Client: The target is dihydrofolate reductase from an Ignavibacteriota bacterium: MRKIIIYIAASVDGKIAKPNGNIDWLNEGLAVSKTDYGYKKFYKSIDTTLIGNNTYKKILKFGIDFPYKGKENFVITSNKKIKQDTNVTFISNNIIKSVKKIKEKDGKNIWLVGGGKLNSYLMKNKLVDEIKLFTMPIVLGTGIPMFNEIPINCKLELQSSKKYATGVVELNFRCKYEK

The starting binder is: GDFDFDLFDKFINKALSDLAYLSGLSAIRMIDKIKKVLRKDKKFLEAFEKLKTTKEFKKAFKDEDGSDDALKLLRKLFKGSGSLEKVSKEIAKQ

The two are predicted to dock like this:
């Protein structure tokens, strides 16, 4: 069975961006590093993306080519007024059922791109299998959380960790769901 | 002395700050590729030199909430220099 994997960077206090969406703190930390933090290897290991509607709109706002061409890309949205986009398939009905069907297909793993609302929604429904977290050596205090504030109590089993010379710590977790 | 690549990098970072919704590391890799292409694009750098002296740039760059305005300016630079295709091609390389 395919795995749904969150691949994400966050501050020590769990923020993925400043309140205004700014990620300058990530750029400054990574500017002193030559590593890609395993991104190329991870990207080759997946053939499917799950993307929240807000994240999709941010991608469109750039005006560059869709960054995940060559993958099967799904946009999860509650909006029924859907414009066509040849780069993506929209899922607006029976979201959990549709994601389960995607997991049951043969193939490589599935990247849950985000954002926090979709991360939390899928985790609450026991659909997230792994988290590959890159903890940046900074505390932001405020910001956009990696997971929206809904009641989730998902225990994690540490699979591996790696310390980078930049002070970044990679943590690889398996999600452990109760029956 | 010559070209202020520190200001250039800060502008690109600000204009592309909304990429945070792409899980952070994916965004940073994309921004790094964009910077590398643009740092070698003479037309883009010339257009940036003109832009950095404008009131529009100073407002967008210095305003805390100016990331949307910075993105609009970046898109104008892409259009004026023809660099969008180079950036898109580099992004497509995996």

Consultant: Every structure and effect here is computed, from comparisons of predicted interfaces, and none is measured.

Client: What happens when binder Leu22 goes to Met and Leu25 to Ile?

Consultant: The design ranks far higher and becomes the reference, the running best for later comparisons. Met22, in helix 1, keeps the target's Thr55 and Ile59 and also reaches Tyr68. Ile25, in helix 2, adds the target's Tyr39 to a largely aromatic pocket including Tyr7, Tyr37 and Phe134. Fuller hydrophobic packing probably helps, though neither substitution can be credited alone.

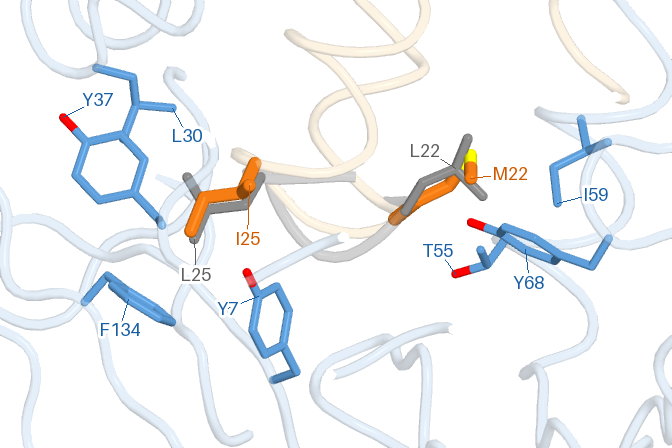
Leu22 to Met and Leu25 to Ile near target Tyr7, Tyr37, Ile59 and Tyr68, with old side chains gray, new ones orange and target residues blue. Each close-up shows one of several predicted models, with close polar atoms joined by dashes; only those that persist from model to model count as bonds in the text.

Client: And Ile28 to Phe, in helix 2?

Consultant: It ranks lower. Isoleucine lies against the target's Leu26, Asn27, Leu30 and Val32, while phenylalanine keeps only Asn27. The ring seems a poor fit for this patch.

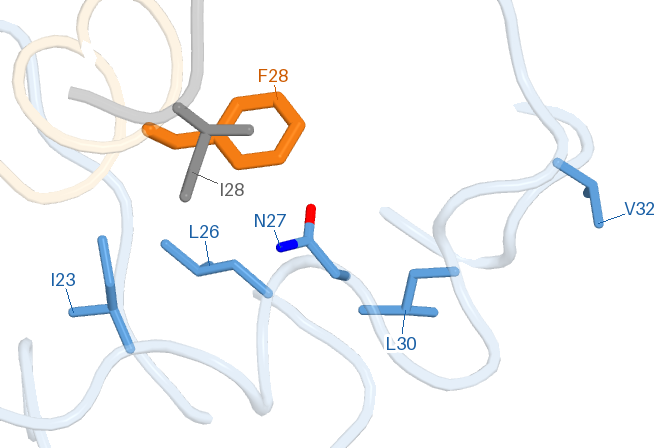
Ile28 to Phe beside target Leu26, Asn27, Leu30 and Val32.

Client: How about Arg75 to His, in helix 5?

Consultant: The ranking holds level, so the reference stays. A hydrogen bond to the target's backbone moves from Lys61 to Phe62, apparently an even trade.

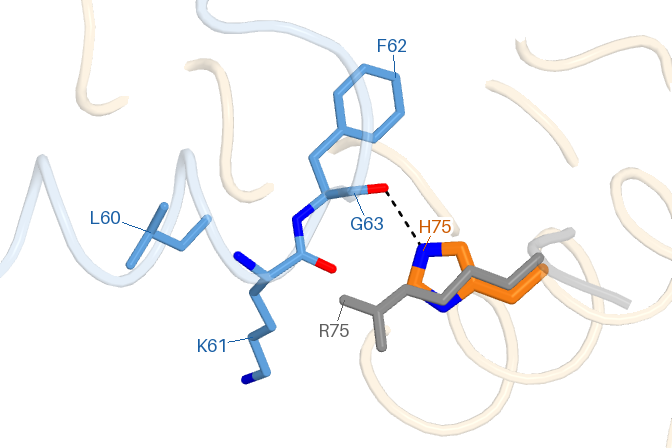
Arg75 to His near target Lys61 and Phe62.

Client: What of Ile28 to Met with Ile31 to Glu?

Consultant: That pair ranks lower. Met28 loses the target's Val32, and Glu31 gives up isoleucine's faint touch on target Ile23. Either the looser packing or the new charge in helix 2 could be responsible.

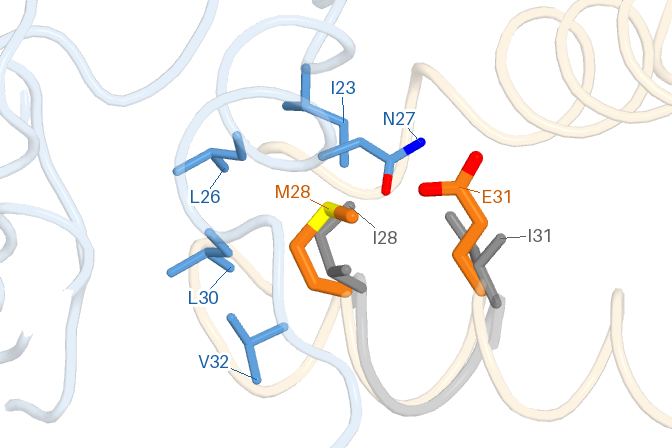
Ile28 to Met and Ile31 to Glu near target Ile23, Leu30 and Val32.

Client: And Ser88 to Asn, in helix 6?

Consultant: This step ranks higher and is carried forward. Serine merely rests against the target's Asp65, whereas asparagine also hydrogen-bonds to its side chain and backbone. The longer reach of the amide likely explains the gain.

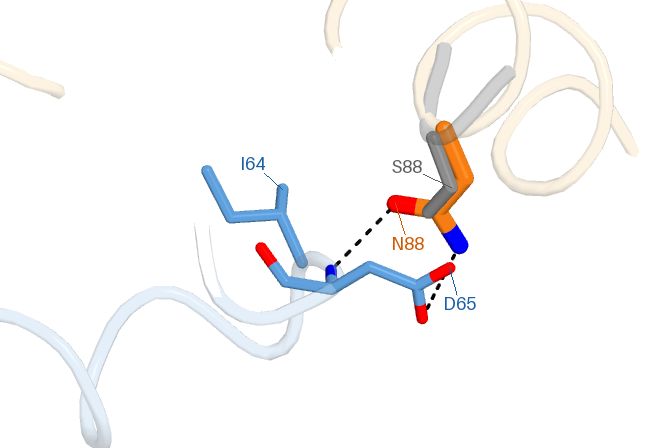
Ser88 to Asn beside target Ile64 and Asp65.

Client: What does Ile28 to Val do?

Consultant: The rank is about the same, and Ile28 stays. Valine meets the same target residues, suggesting that a smaller branched side chain suffices.

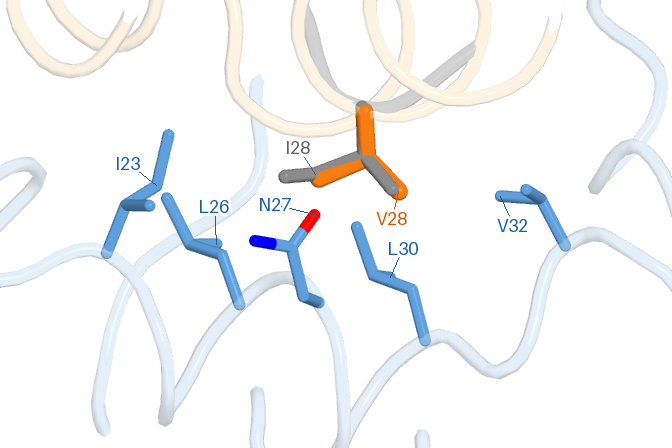
Ile28 to Val beside target Leu26, Asn27, Leu30 and Val32.

Client: And Glu64 to Arg, in a binder loop?

Consultant: There is no real shift in rank, so it is set aside. Both residues only graze the target's Asn20, which may be why reversing the charge matters so little.

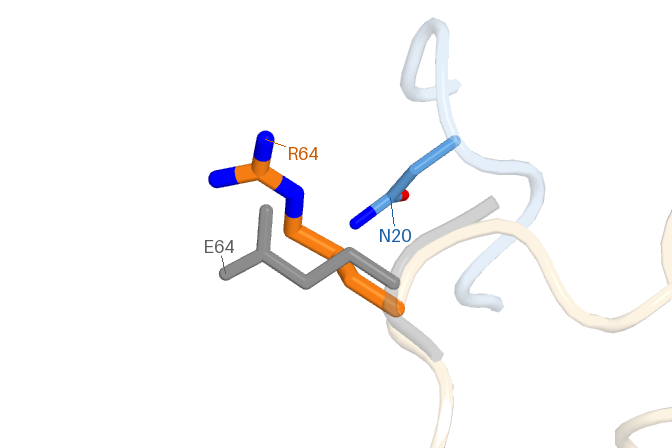
Glu64 to Arg near target Asn20.

Client: How does Ala15 to Val fare, in helix 1?

Consultant: It ranks lower. Alanine and valine alike hardly reach the target's Phe62, so the contacts do not explain the drop.

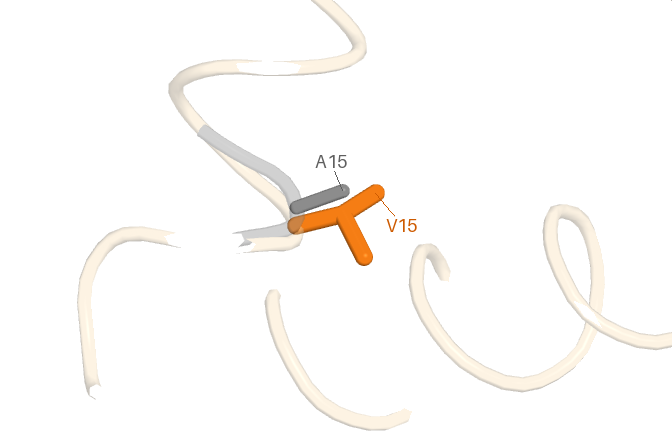
Ala15 to Val, with no target residue close enough to draw.

Client: What about Lys35 to Pro with Asn88 to Leu?

Consultant: The result ranks far lower, and the binder can no longer be placed reliably. Lys35 only skims the target's Asn27, but proline may disrupt helix 2. Leucine cannot make asparagine's side-chain hydrogen bonds to target Asp65. Either could contribute.

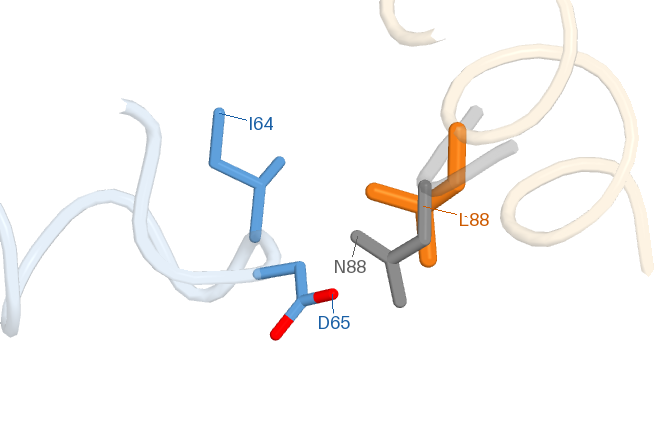
Asn88 to Leu near target Ile64 and Asp65.

Client: And Met22 to Ile with Ile28 to Phe?

Consultant: Together they rank lower. Ile22 keeps the target's Ile59 and picks up Thr55, but loses Pro67 and Tyr68, which methionine reaches in the reference. Phe28 trades target Leu26 and Val32 for Ala31. Since Phe28 is unfavorable alone, the effect of Ile22 remains uncertain.

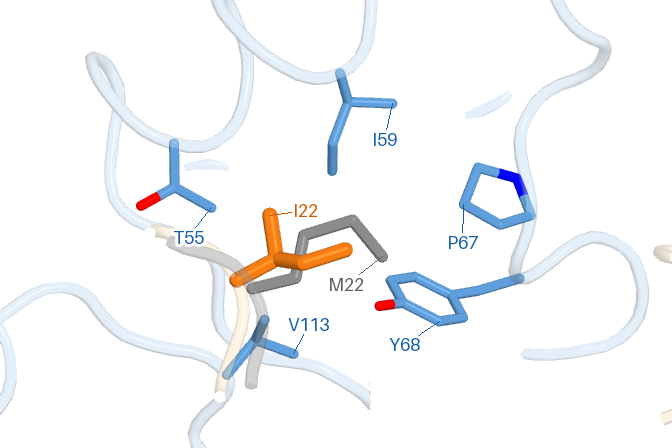
Met22 to Ile near target Thr55, Ile59, Pro67 and Tyr68.

Client: How about Ser26 to Ala with Ile28 to Val?

Consultant: They rank alongside the reference, which stands. Ala26, in helix 2, still touches the target's Tyr39 but loses Trp111 and the hydrogen bond to Tyr68. Val28 preserves its contacts, so that bond looks dispensable.

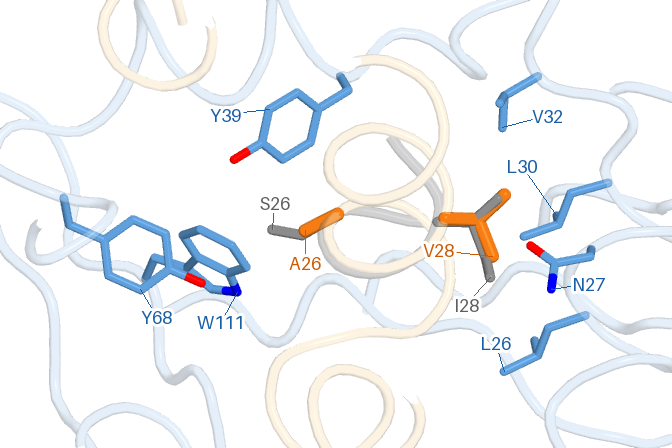
Ser26 to Ala and Ile28 to Val near target Leu30, Tyr39, Tyr68 and Trp111.

Client: What happens with Ala15 to Ile?

Consultant: It ranks far lower. Isoleucine now presses on the target's Phe62, as do binder Ile34 and Leu74, so added contact is no guarantee of improvement. Taken with valine, this suggests that branched bulk here strains helix 1 or its packing.

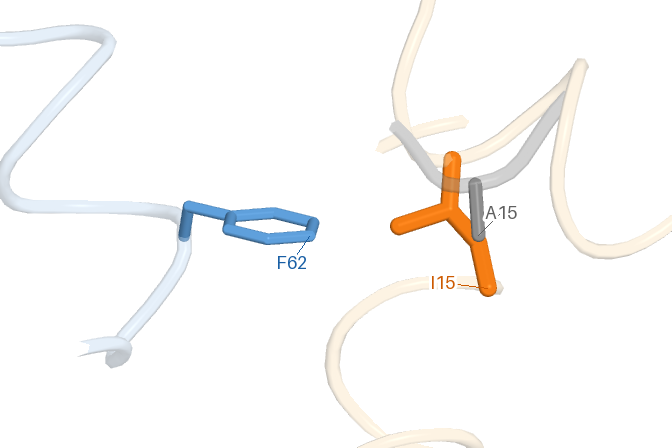
Ala15 to Ile beside target Phe62.

Client: And Leu84 to Phe, in helix 6?

Consultant: The design ranks lower. The ring keeps leucine's contact with the target's Ile64 and adds Gly63. No lost contact accounts for this, though leucine may fit that loop more comfortably.

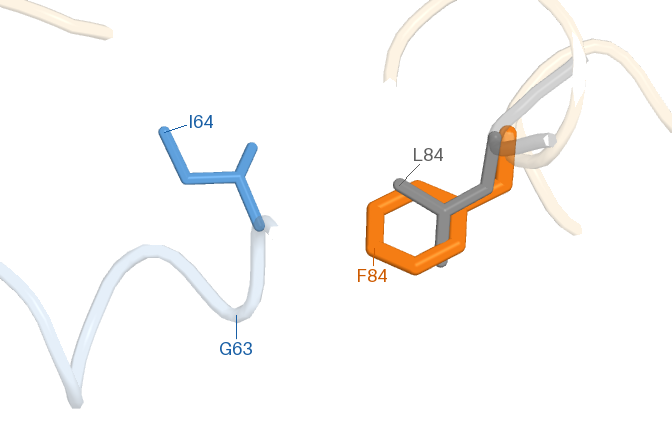
Leu84 to Phe beside target Gly63 and Ile64.

Client: What of Ile28 to Val with Arg29 to Met?

Consultant: The ranking barely moves, and the reference is kept. Val28 again retains its partners. Met29, in helix 2, stays on the target's Val32 and exchanges Tyr39 for Asp36, so arginine's charge appears unnecessary.

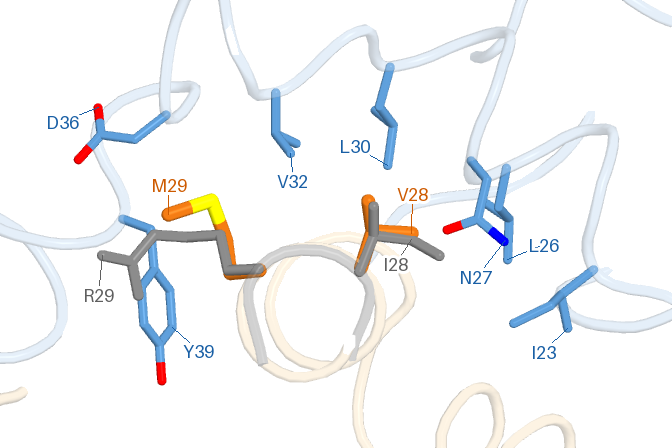
Ile28 to Val and Arg29 to Met near target Val32, Asp36 and Tyr39.

Client: And Leu16 to Ser with Met30 to Leu?

Consultant: This pair ranks higher and gives a new reference. Ser16, in helix 1, still touches the target's Phe62, while Leu30, in helix 2, shifts from target Pro67 to Ile64. Binder Ile34 and Leu74 also reach that phenylalanine. The hydrophobic loop may sit more snugly, but the credit cannot be divided.

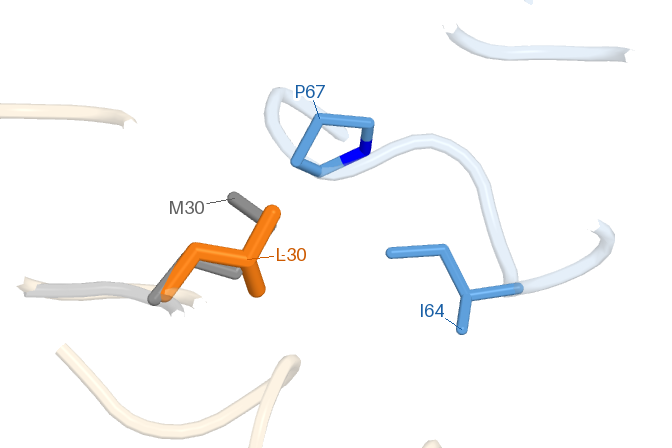
Met30 to Leu near target Ile64 and Pro67.

Client: How about Ser17 to His with Leu19 to Ala, both in helix 1?

Consultant: They rank lower. His17 touches the target's Gly21 just as serine does, but Ala19 loses leucine's hold on target Phe62, and binder Leu74 slips off it too. Lost hydrophobic packing is a plausible cause, although histidine may contribute.

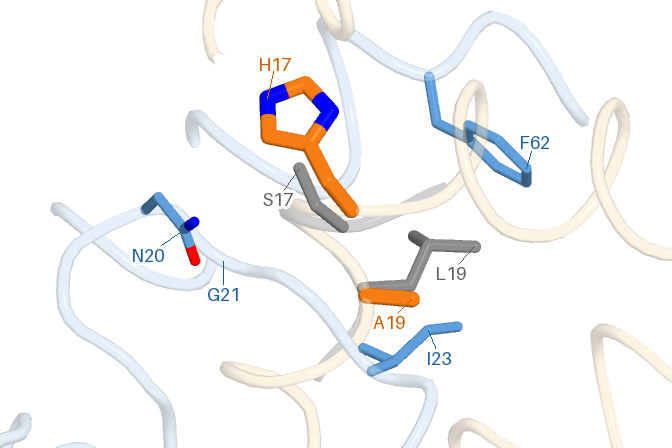
Ser17 to His and Leu19 to Ala near target Gly21 and Phe62.

Client: Which design is best overall?

Consultant: The one carrying Leu16 to Ser, Leu22 to Met, Leu25 to Ile, Met30 to Leu and Ser88 to Asn. It ranks far higher than the start, with a confidently predicted interface.

Its sequence is: GDFDFDLFDKFINKASSDLAYMSGISAIRLIDKIKKVLRKDKKFLEAFEKLKTTKEFKKAFKDEDGSDDALKLLRKLFKGSGSLEKVNKEIAKQ

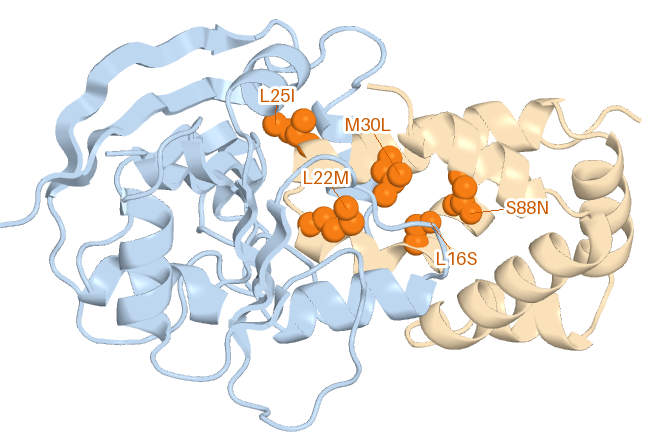
The whole final complex, with the target pale blue, the binder pale orange and side chains that differ from the start as orange spheres.

Client: So what does this target want from a binder?

Consultant: The predictions favor well-fitted hydrophobic side chains. Binder Ile25 occupies the aromatic pocket, Met22 spans target Ile59, Pro67 and Tyr68, and isoleucine or valine at binder position 28 covers target Leu26, Leu30 and Val32. Binder Leu19, Ile34, Leu71 and Leu74 gather around target Phe62, while binder Leu30 and Leu84 meet target Ile64.

Among polar contacts, they favor binder Asn88 against target Asp65. Binder Asp18 and Asp68 also form modelled salt bridges with target Lys61, though their contribution is untested. Binder positions 26, 29, 64 and 75 tolerate the substitutions tried.

The predictions argue against branched bulk at binder position 15 and phenylalanine at 28 or 84. Less certainly, because each comes paired with another substitution, they discourage shrinking Leu19, putting glutamate at 31 or proline at 35, and making position 88 nonpolar.